# Substitutions in a minibinder against a phage tail assembly chaperone

The target was a tail assembly chaperone protein from unclassified Schitoviridae.

Target sequence: MTSIKAPVKRKHFRFWAGEVTMVIDGGNGELAPLTVKTNCMTVVGDKDKLLPNDIAKAQQTLQVTVYKTMGDEFSKVKDVIAVTILFSTYMGYLSDEELKITTQQQEVEAKEPPAAANDPYSK

Starting minibinder, 91 residues: GAIESDDGYAIVIAPRRIGENELRANVYIFPPNSFEPKKVTVEFKEGEPVKFKVILKSGKVLEFKALVFPDKRVLYVRFEGKDYAFPLKDN

In silico complex, binder last:
């Protein structure tokens, strides 16, 4: 019987930014288009290679991210008609904990640009 | 947040109370290789176990077991031998 100790797992993470174009129920059965810009991170198998499955996973993850952003409003979505990847970059070989720190810093920066981006204030 | 199936589907379940002991769960299924998410709505009563299946265009069957305890505000879901919890919203 061996004692199990989990080593810190590192994975290749890739950042993706894109748009999800949907058809929503606008109320009285009228359908309307909606495009939401969002981003995500995914695990990839290689720093330098992008496989078709990596792109498909990113597009799937962007859609799940739109669900999280829209909350209750996502119930109005009838269909997703396009997922457009606008930008992608390799983020690093990181543990989940290291990824949380990196993602948090980038997310804060992206959410505060109205006051001349990268003006990090602390309360 | 999301269930990940063994074969790459992402599944999100949004349960909501819609009446006395009545619940509605919207099940959003995001396939690994297409943009065609599927939405399935399941209605059931509090305290009753529910089994339901979603049959995808490919013929794949996703089977879920779900239960809300009367005094809890959480839907419990078992899928592919794993347990998940989704917050229950009020109408």
């Amino acid at each position: 019987m061996t004692s199990i100790k989990a080593p810190v797992k590192r994975k290749h993470f890739r950042f993706w930014a894109g748009e999800v174009t949907m058809v929503i129920d606008g109320g009285n059965g009228e359908l309307a288009p909606l495009t939401v810009k969002t981003n995500c991170m995914t695990v990839v198998g290689d720093k330098d290679k992008l496989l078709p499955n990596d792109i498909a996973k990113a597009q799937q993850t962007l859609q799940v991210t739109v669900y999280k952003t829209m909350g209750d409003e996502f119930s109005k979505v009838k269909d997703v008609i396009a997922v457009t990847i606008l930008f992608s970059t390799y983020m690093g070989y990181l543990s989940d904990e290291e990824l949380k720190i990196t993602t948090q810093q980038q997310e804060v920066e992206a959410k505060e640009p109205p006051a001349a981006a990268n003006d990090p204030y602390s309360k | 947040g999301a269930i990940e199936s063994d074969d790459g589907y992402a599944i999100v379940i949004a349960p909501r109370r819609i009446g006395e002991n009545e619940l509605r769960a919207n099940v959003y299924i995001f396939p690994p290789n297409s943009f065609e998410p599927k939405k399935v709505t399941v209605e059931f009563k509090e305290g009753e176990p529910v089994k339901f299946k979603v049959i995808l265009k490919s013929g794949k069957v996703l089977e879920f077991k779900a239960l809300v305890f009367p005094d809890k505000r959480v839907l419990y879901v078992r899928f592919e031998g794993k347990d998940y919890a989704f917050p229950l919203k009020d109408n």

The site combined a helical surface (target Q60, V64, Y67 and F74) with a strand (target V80 and V83). Binder Y28 and F30 lay against the helical part, F35 and P37 reached the strand, and salt bridges engaged target K57 and D72. Below, residues belong to the binder unless marked as the target's.

Every structure and effect described here came from computational prediction, and none was measured.

## 1. R16K and F30L

Probably, R16K with F30L left the binder holding the target less tightly. In the parent sequence, the best design so far, R16 paired with target D72 and F30 lay against target Q63, V64 and F74. The candidate could not be placed reliably. Leucine may have covered that patch less fully than a ring, but the substitutions were not separated.

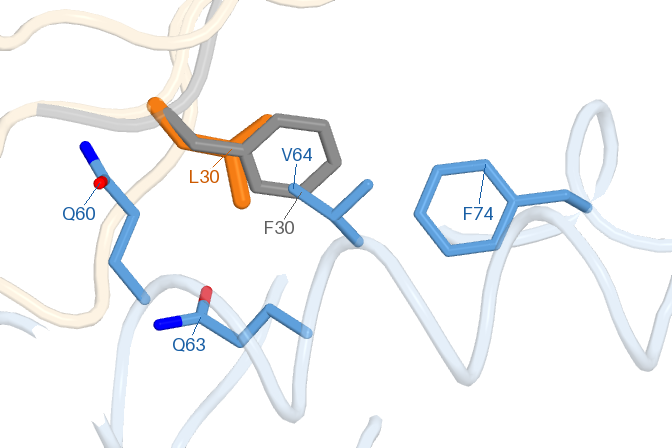
F30L overlaid on the earlier pose, with the old side chain gray, the new one orange, and target Q60, Q63, V64 and F74 blue. Only one of the repeated predictions is pictured each time, with dashes for its possible hydrogen bonds; a bond that most other predictions lack is treated as absent in the text.

## 2. A2G, Y9F and A10L

With A2G, Y9F and A10L, predicted affinity was lower than for the parent sequence. A2 and Y9 had only grazed the target, while A10 rested on target Q60. No dependable arrangement emerged, so crowding by the larger leucine was only a possibility.

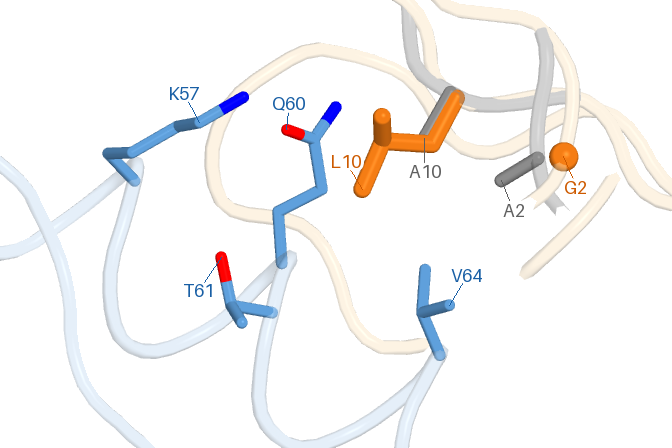
A10L and A2G overlaid on the earlier pose near target K57, Q60, T61 and V64.

## 3. A10L and F35H

A10L with F35H was expected to weaken binding. The pair added bulk beside target Q60 and put a more polar ring where F35 had met target Q59 and V83. Either could have hurt, and the new contacts were uncertain.

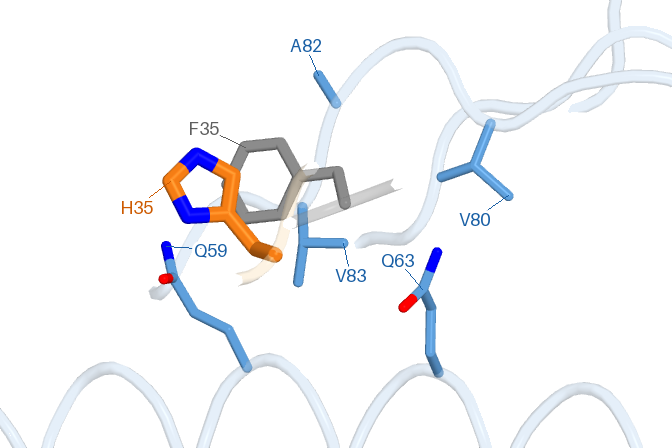
F35H near target Q59, V80 and V83.

## 4. N33K and P37R

N33K and P37R probably loosened binding. N33 had brushed target N53 and A56, and P37 had rested on target V80. Both became long, positive residues, but without a reliable placement the cause remained open.

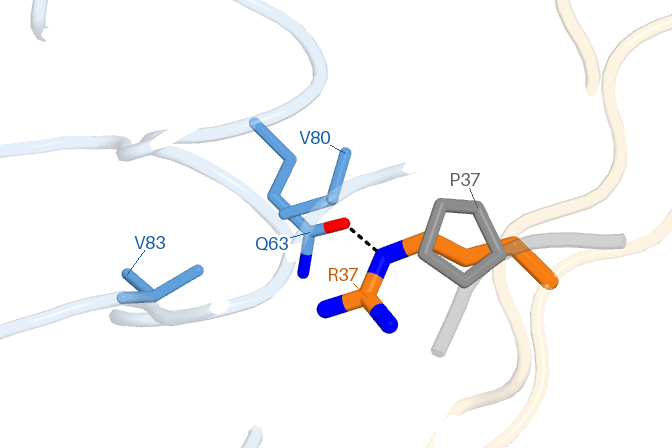
P37R near target Q63, V80 and V83.

## 5. A10D, R16K and F35Q

The candidate carrying A10D, R16K and F35Q had lower computed affinity. Its position on the target was unresolved. Lysine preserved the charge facing target D72, whereas aspartate and glutamine replaced nonpolar packing groups with ones that are costly to take out of water, a plausible penalty.

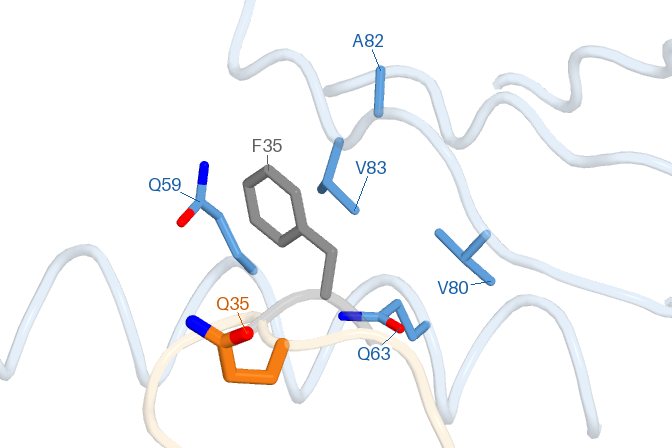
F35Q overlaid on the earlier pose near target Q59, V80 and V83.

## 6. E4Y and A10H

E4Y with A10H was expected to weaken binding. Tyrosine removed the charge that had paired with target K57, histidine added bulk beside target Q60, and no trustworthy pose resulted. The starting design remained the parent sequence.

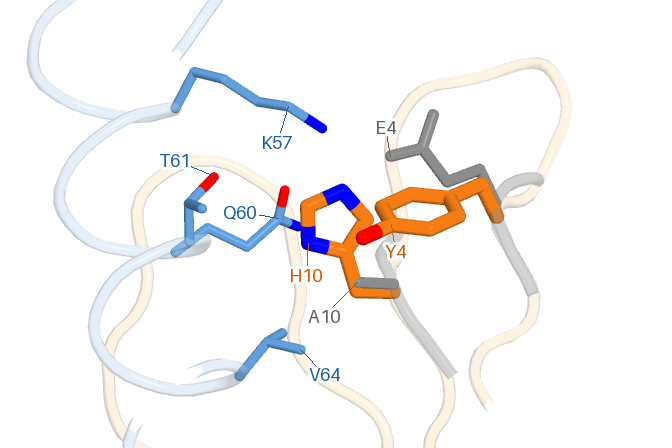
A10H and E4Y overlaid on the earlier pose near target K57, Q60, T61 and V64.

## 7. S34R and Y76K

Probably, S34R and Y76K made the binder hold more tightly, and both were carried forward. R34 only skimmed target Q63, as serine had, while K76 lightly met target Y121 where tyrosine had lacked a steady partner. However, the binder shifted, bringing F35 against target F74, V77 and D79. The benefit may therefore have come indirectly, through better seating of an unchanged ring.

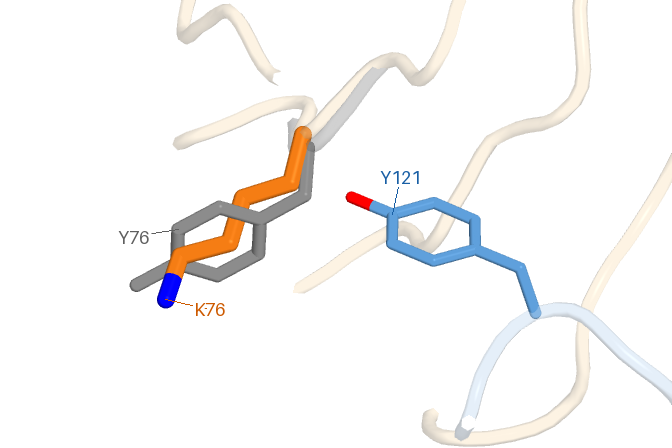
Y76K near target Y121, with the old binder overlaid on the new pose.

## 8. G8Y, F35R and L67I

With G8Y, F35R and L67I, modelled affinity was far lower. G8 had made a backbone hydrogen bond to target Q60, F35 had covered target F74 and V77 through V80, and L67 had met target P120 and Y121. The candidate found no convincing placement. Bulk at position 8 and charge at position 35 were both plausible causes.

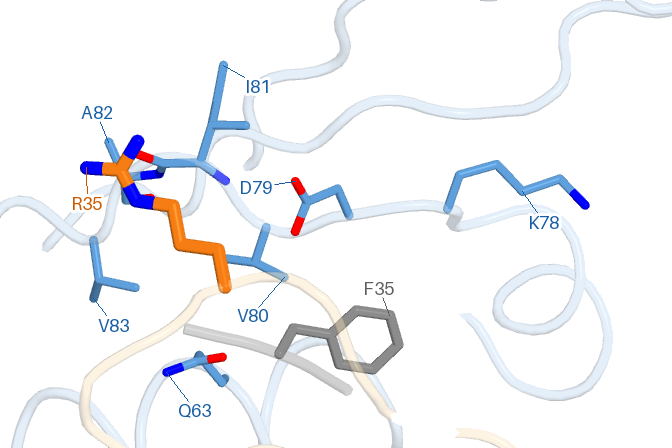
F35R overlaid on the earlier pose near target Q63 and K78 through V83.

## 9. P49D and K89Y

P49D with K89Y was expected to weaken binding. P49's packing against target Y121 and K123 disappeared, as did K89's salt bridge to target D72. The binder also moved, returning F35 to target Q59 and V83 at the expense of the contacts gained in candidate 7. Aspartate was perhaps a poor replacement for proline against an aromatic ring.

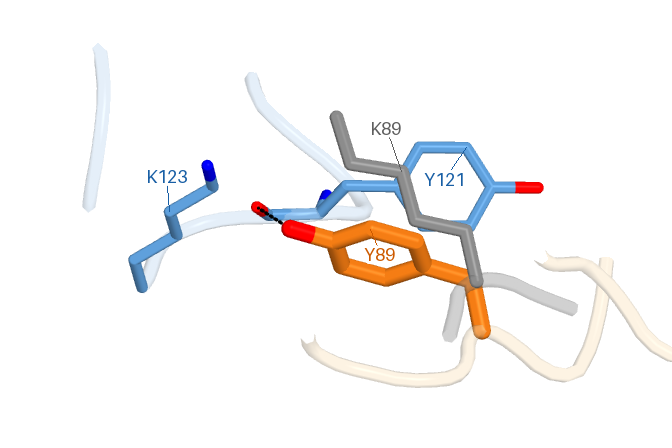
K89Y, with target Y121 and K123 drawn and the old binder overlaid on the new pose.

## 10. E4Y, N26T and P37R

E4Y, N26T and P37R probably tightened binding, and all three entered the parent sequence. Y4 traded the salt bridge with target K57 for packing against it, and hydrogen-bonded to target T61. R37 reached the backbone of target V77, donating a hydrogen bond that proline could not. T26 gave up a faint contact with target S75.

Elsewhere, F30 lost its backbone bond to target Q60 but met target Y67, and P32 settled against target Q59 and Q60. E4Y and P37R had each appeared in a losing candidate, so their companions or the shifted pose likely mattered.

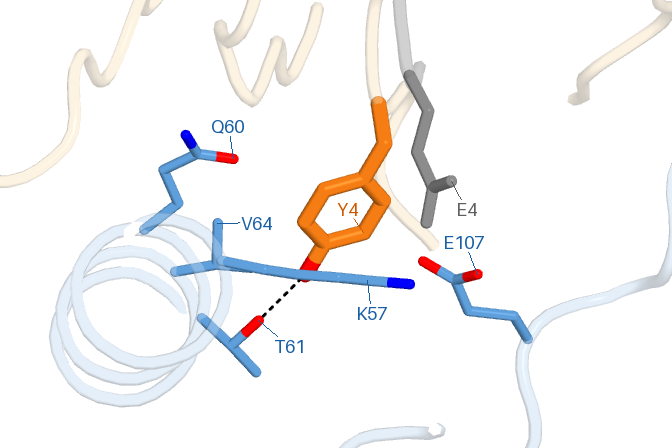
E4Y near target K57, Q60 and T61.

## 11. F35V, L67K and K89Y

With F35V, L67K and K89Y, predicted affinity was similar, and the parent sequence was retained. Valine kept only target D79 and V80 from F35's patch, K67 let go of target P120 and Y121, and Y89 lost the bridge to target D72. These losses did not explain the tie, which hinted that P49D had been the costlier change in candidate 9.

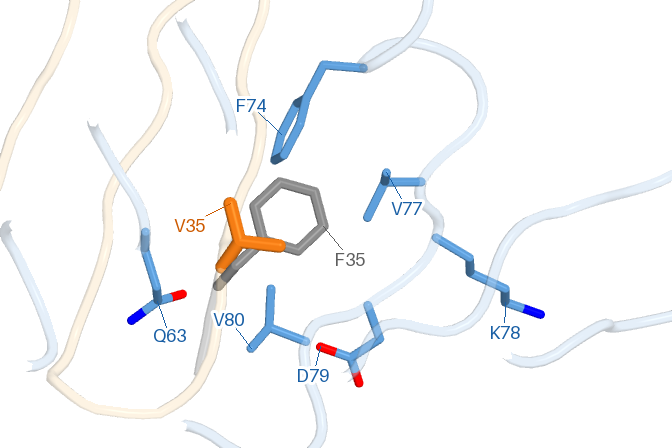
F35V near target F74, V77, D79 and V80.

## 12. Y9T and G47R

Y9T with G47R was expected to weaken binding. Position 9 still grazed target Q60, position 47 still had no steady partner, and R37 even added a bond to the backbone of target F74. The contacts did not account for the decline.

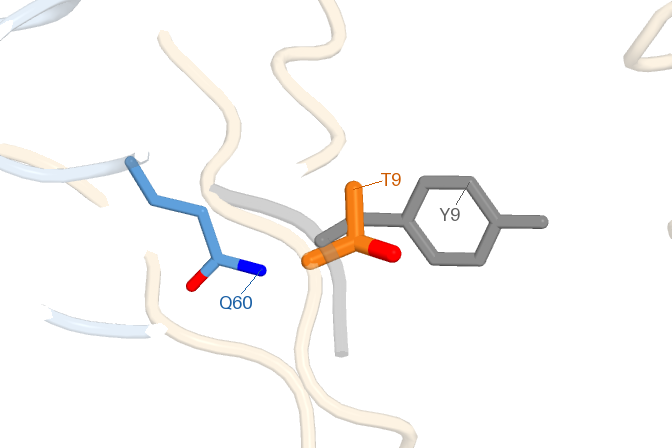
Y9T near target Q60.

## 13. A2E and N33G

Probably, A2E and N33G left binding much looser. E2 kept alanine's contact with target V64 and added a salt bridge to target K68. However, G33 no longer touched target V83, P31 lost its backbone bond to target Q63, and P32 left target A56 and Q59. Glycine's flexibility may have unsettled this turn, outweighing the new charge pair.

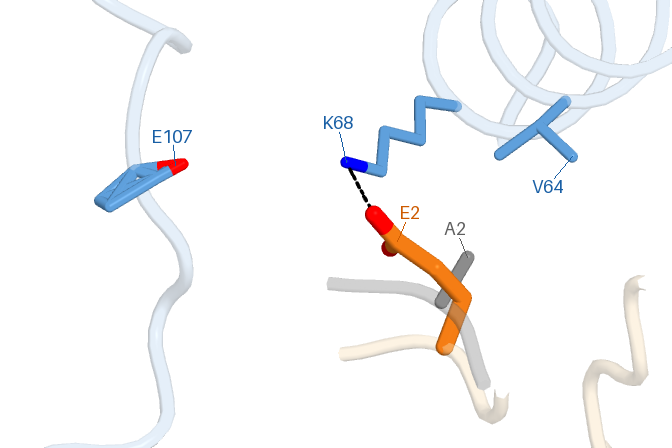
A2E near target V64, K68 and E107.

## 14. F30H and K65Y

For F30H with K65Y, computed affinity was far lower. F30 had nestled among target Q63, V64, Y67 and F74, and K65 had leaned on target Y121. As in candidate 1, no reliable pose remained. This suggested that the largely hydrophobic patch preferred phenylalanine, although F30 was never changed alone.

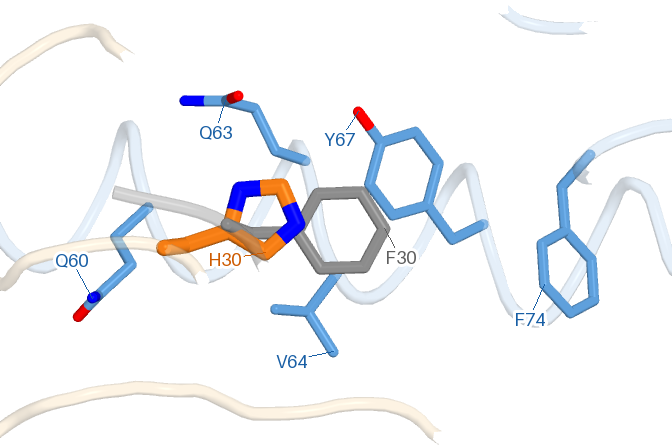
F30H near target Q63, V64, Y67 and F74.

## 15. R34P, R78K and D83S

R34P, R78K and D83S were expected to weaken binding greatly. R34 and D83 had made only glancing contacts, but R78 had paired with target D119 and lain against target Y121. The new arrangement was uncertain. Proline may have distorted the strand carrying F35, and lysine lacks arginine's flat end for packing against a ring.

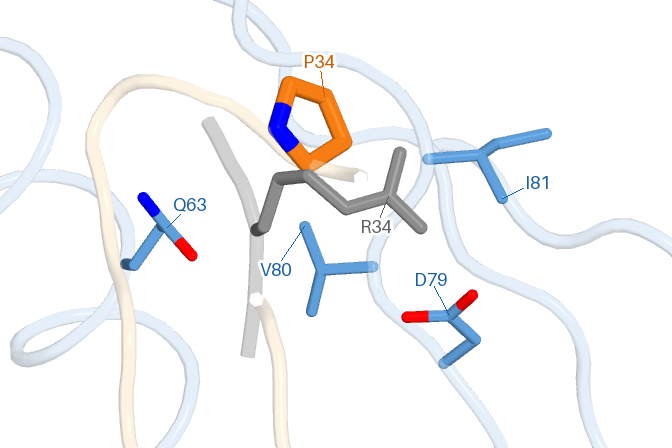
R34P near target Q63, D79, V80 and I81.

## 16. A2Y and K76W

A2Y and K76W probably left the binder holding far less tightly. Y2 stayed on target V64 and added a hydrogen bond to target T61. W76 spread over target K111 through P114, but K76's backbone bond to target Y121 was gone. The added surface may not have made up for that bond.

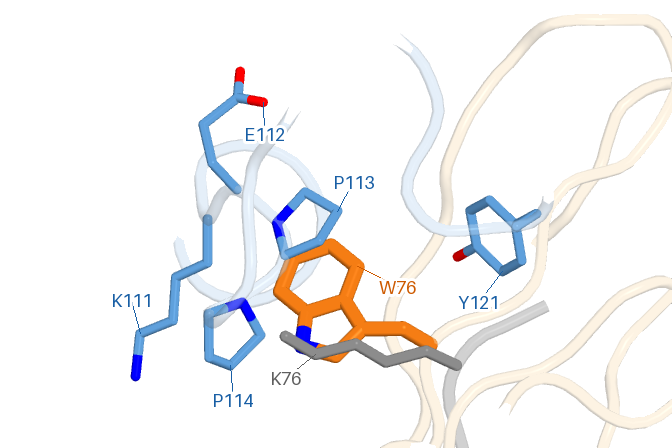
K76W near target K111 through P114 and Y121.

## 17. Y9F and P31F

With Y9F and P31F, predicted affinity was far higher, and both were kept. Their own contacts were unchanged: position 9 brushed target Q60, and the backbone at position 31 bonded to target Q63.

Around them, N33 exchanged packing on target V83 for hydrogen bonds to that residue's backbone and to target Q59, while R37 bonded to the backbone of target F74. A10 and P32 stopped packing against target Q60. Removing proline's constraint may have let the turn settle differently, though neither substitution was isolated.

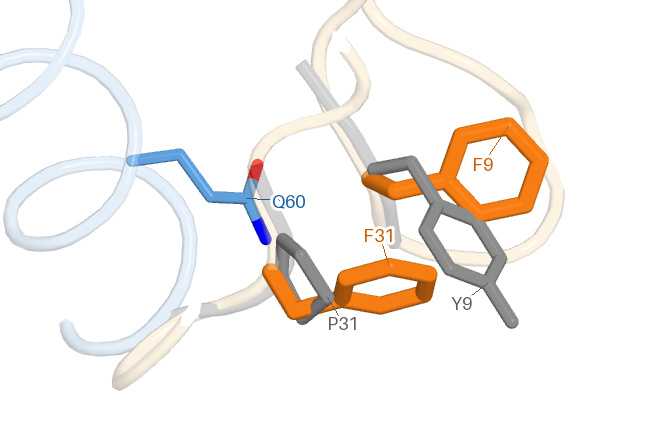
P31F and Y9F near target Q60.

## 18. G1W and V77Y

G1W with V77Y was expected to weaken binding. W1 pressed against target V108, which glycine had only grazed, and Y77 preserved the backbone bond to target Y121. G47, however, lost its backbone bond to target K123, which may have cost more than the new packing supplied.

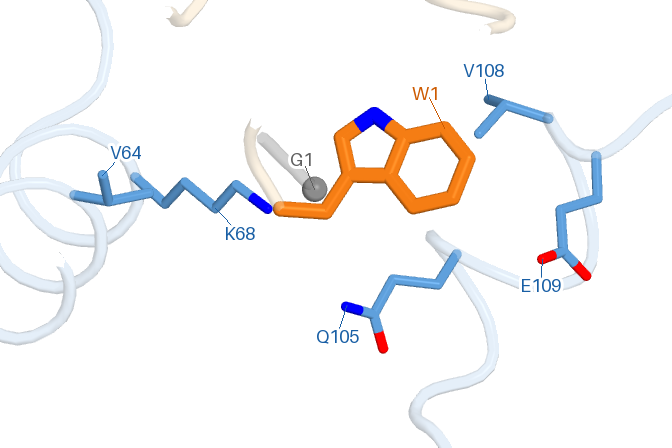
G1W near target V64, K68 and V108.

## 19. G81E and K82R

Probably, G81E and K82R left binding about as tight as before, and neither was adopted. E81 skimmed target P113 as glycine had, and R82 took over lysine's packing against target A110, consistent with a conservative exchange.

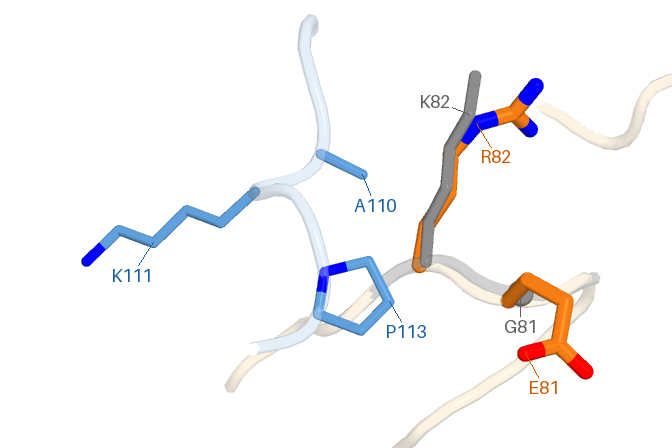
K82R and G81E near target A110, K111 and P113.

## The final design and what the target favored

Candidate 17 was the best overall, with far stronger predicted binding than the start. It carried E4Y, Y9F, N26T, P31F, S34R, P37R and Y76K.

Final sequence: GAIYSDDGFAIVIAPRRIGENELRATVYIFFPNRFERKKVTVEFKEGEPVKFKVILKSGKVLEFKALVFPDKRVLKVRFEGKDYAFPLKDN

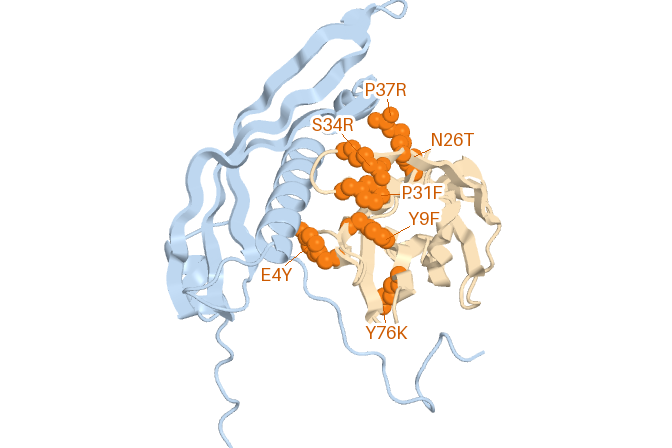
The final complex, with the target pale blue, the binder pale orange, and side chains that differ from the start as orange spheres.

The predictions favored aromatic side chains on the helical surface: Y28 and F30 against target Y67 and F74, and Y4 against target K57 and T61. Nearby, they favored hydrogen-bond donors, N33 and R37, that reached the target's backbone, along with the F9 and F31 pair. Position 35 suited a hydrophobic residue, with valine tolerated in one combination.

Near the target's C-terminus, the favored design surrounded target Y121 with packing from P49, K65 and R78 and backbone bonds from K76 and V77. The contacts of L67 and K89 appeared more dispensable.

Because substitutions always came in groups, the cautions are inferences. The predictions disfavored larger residues at positions 8 and 10, polar ones at 35, replacement of F30, glycine at 33, proline at 34, aspartate at 49, and bulky additions that came at the expense of backbone hydrogen bonds.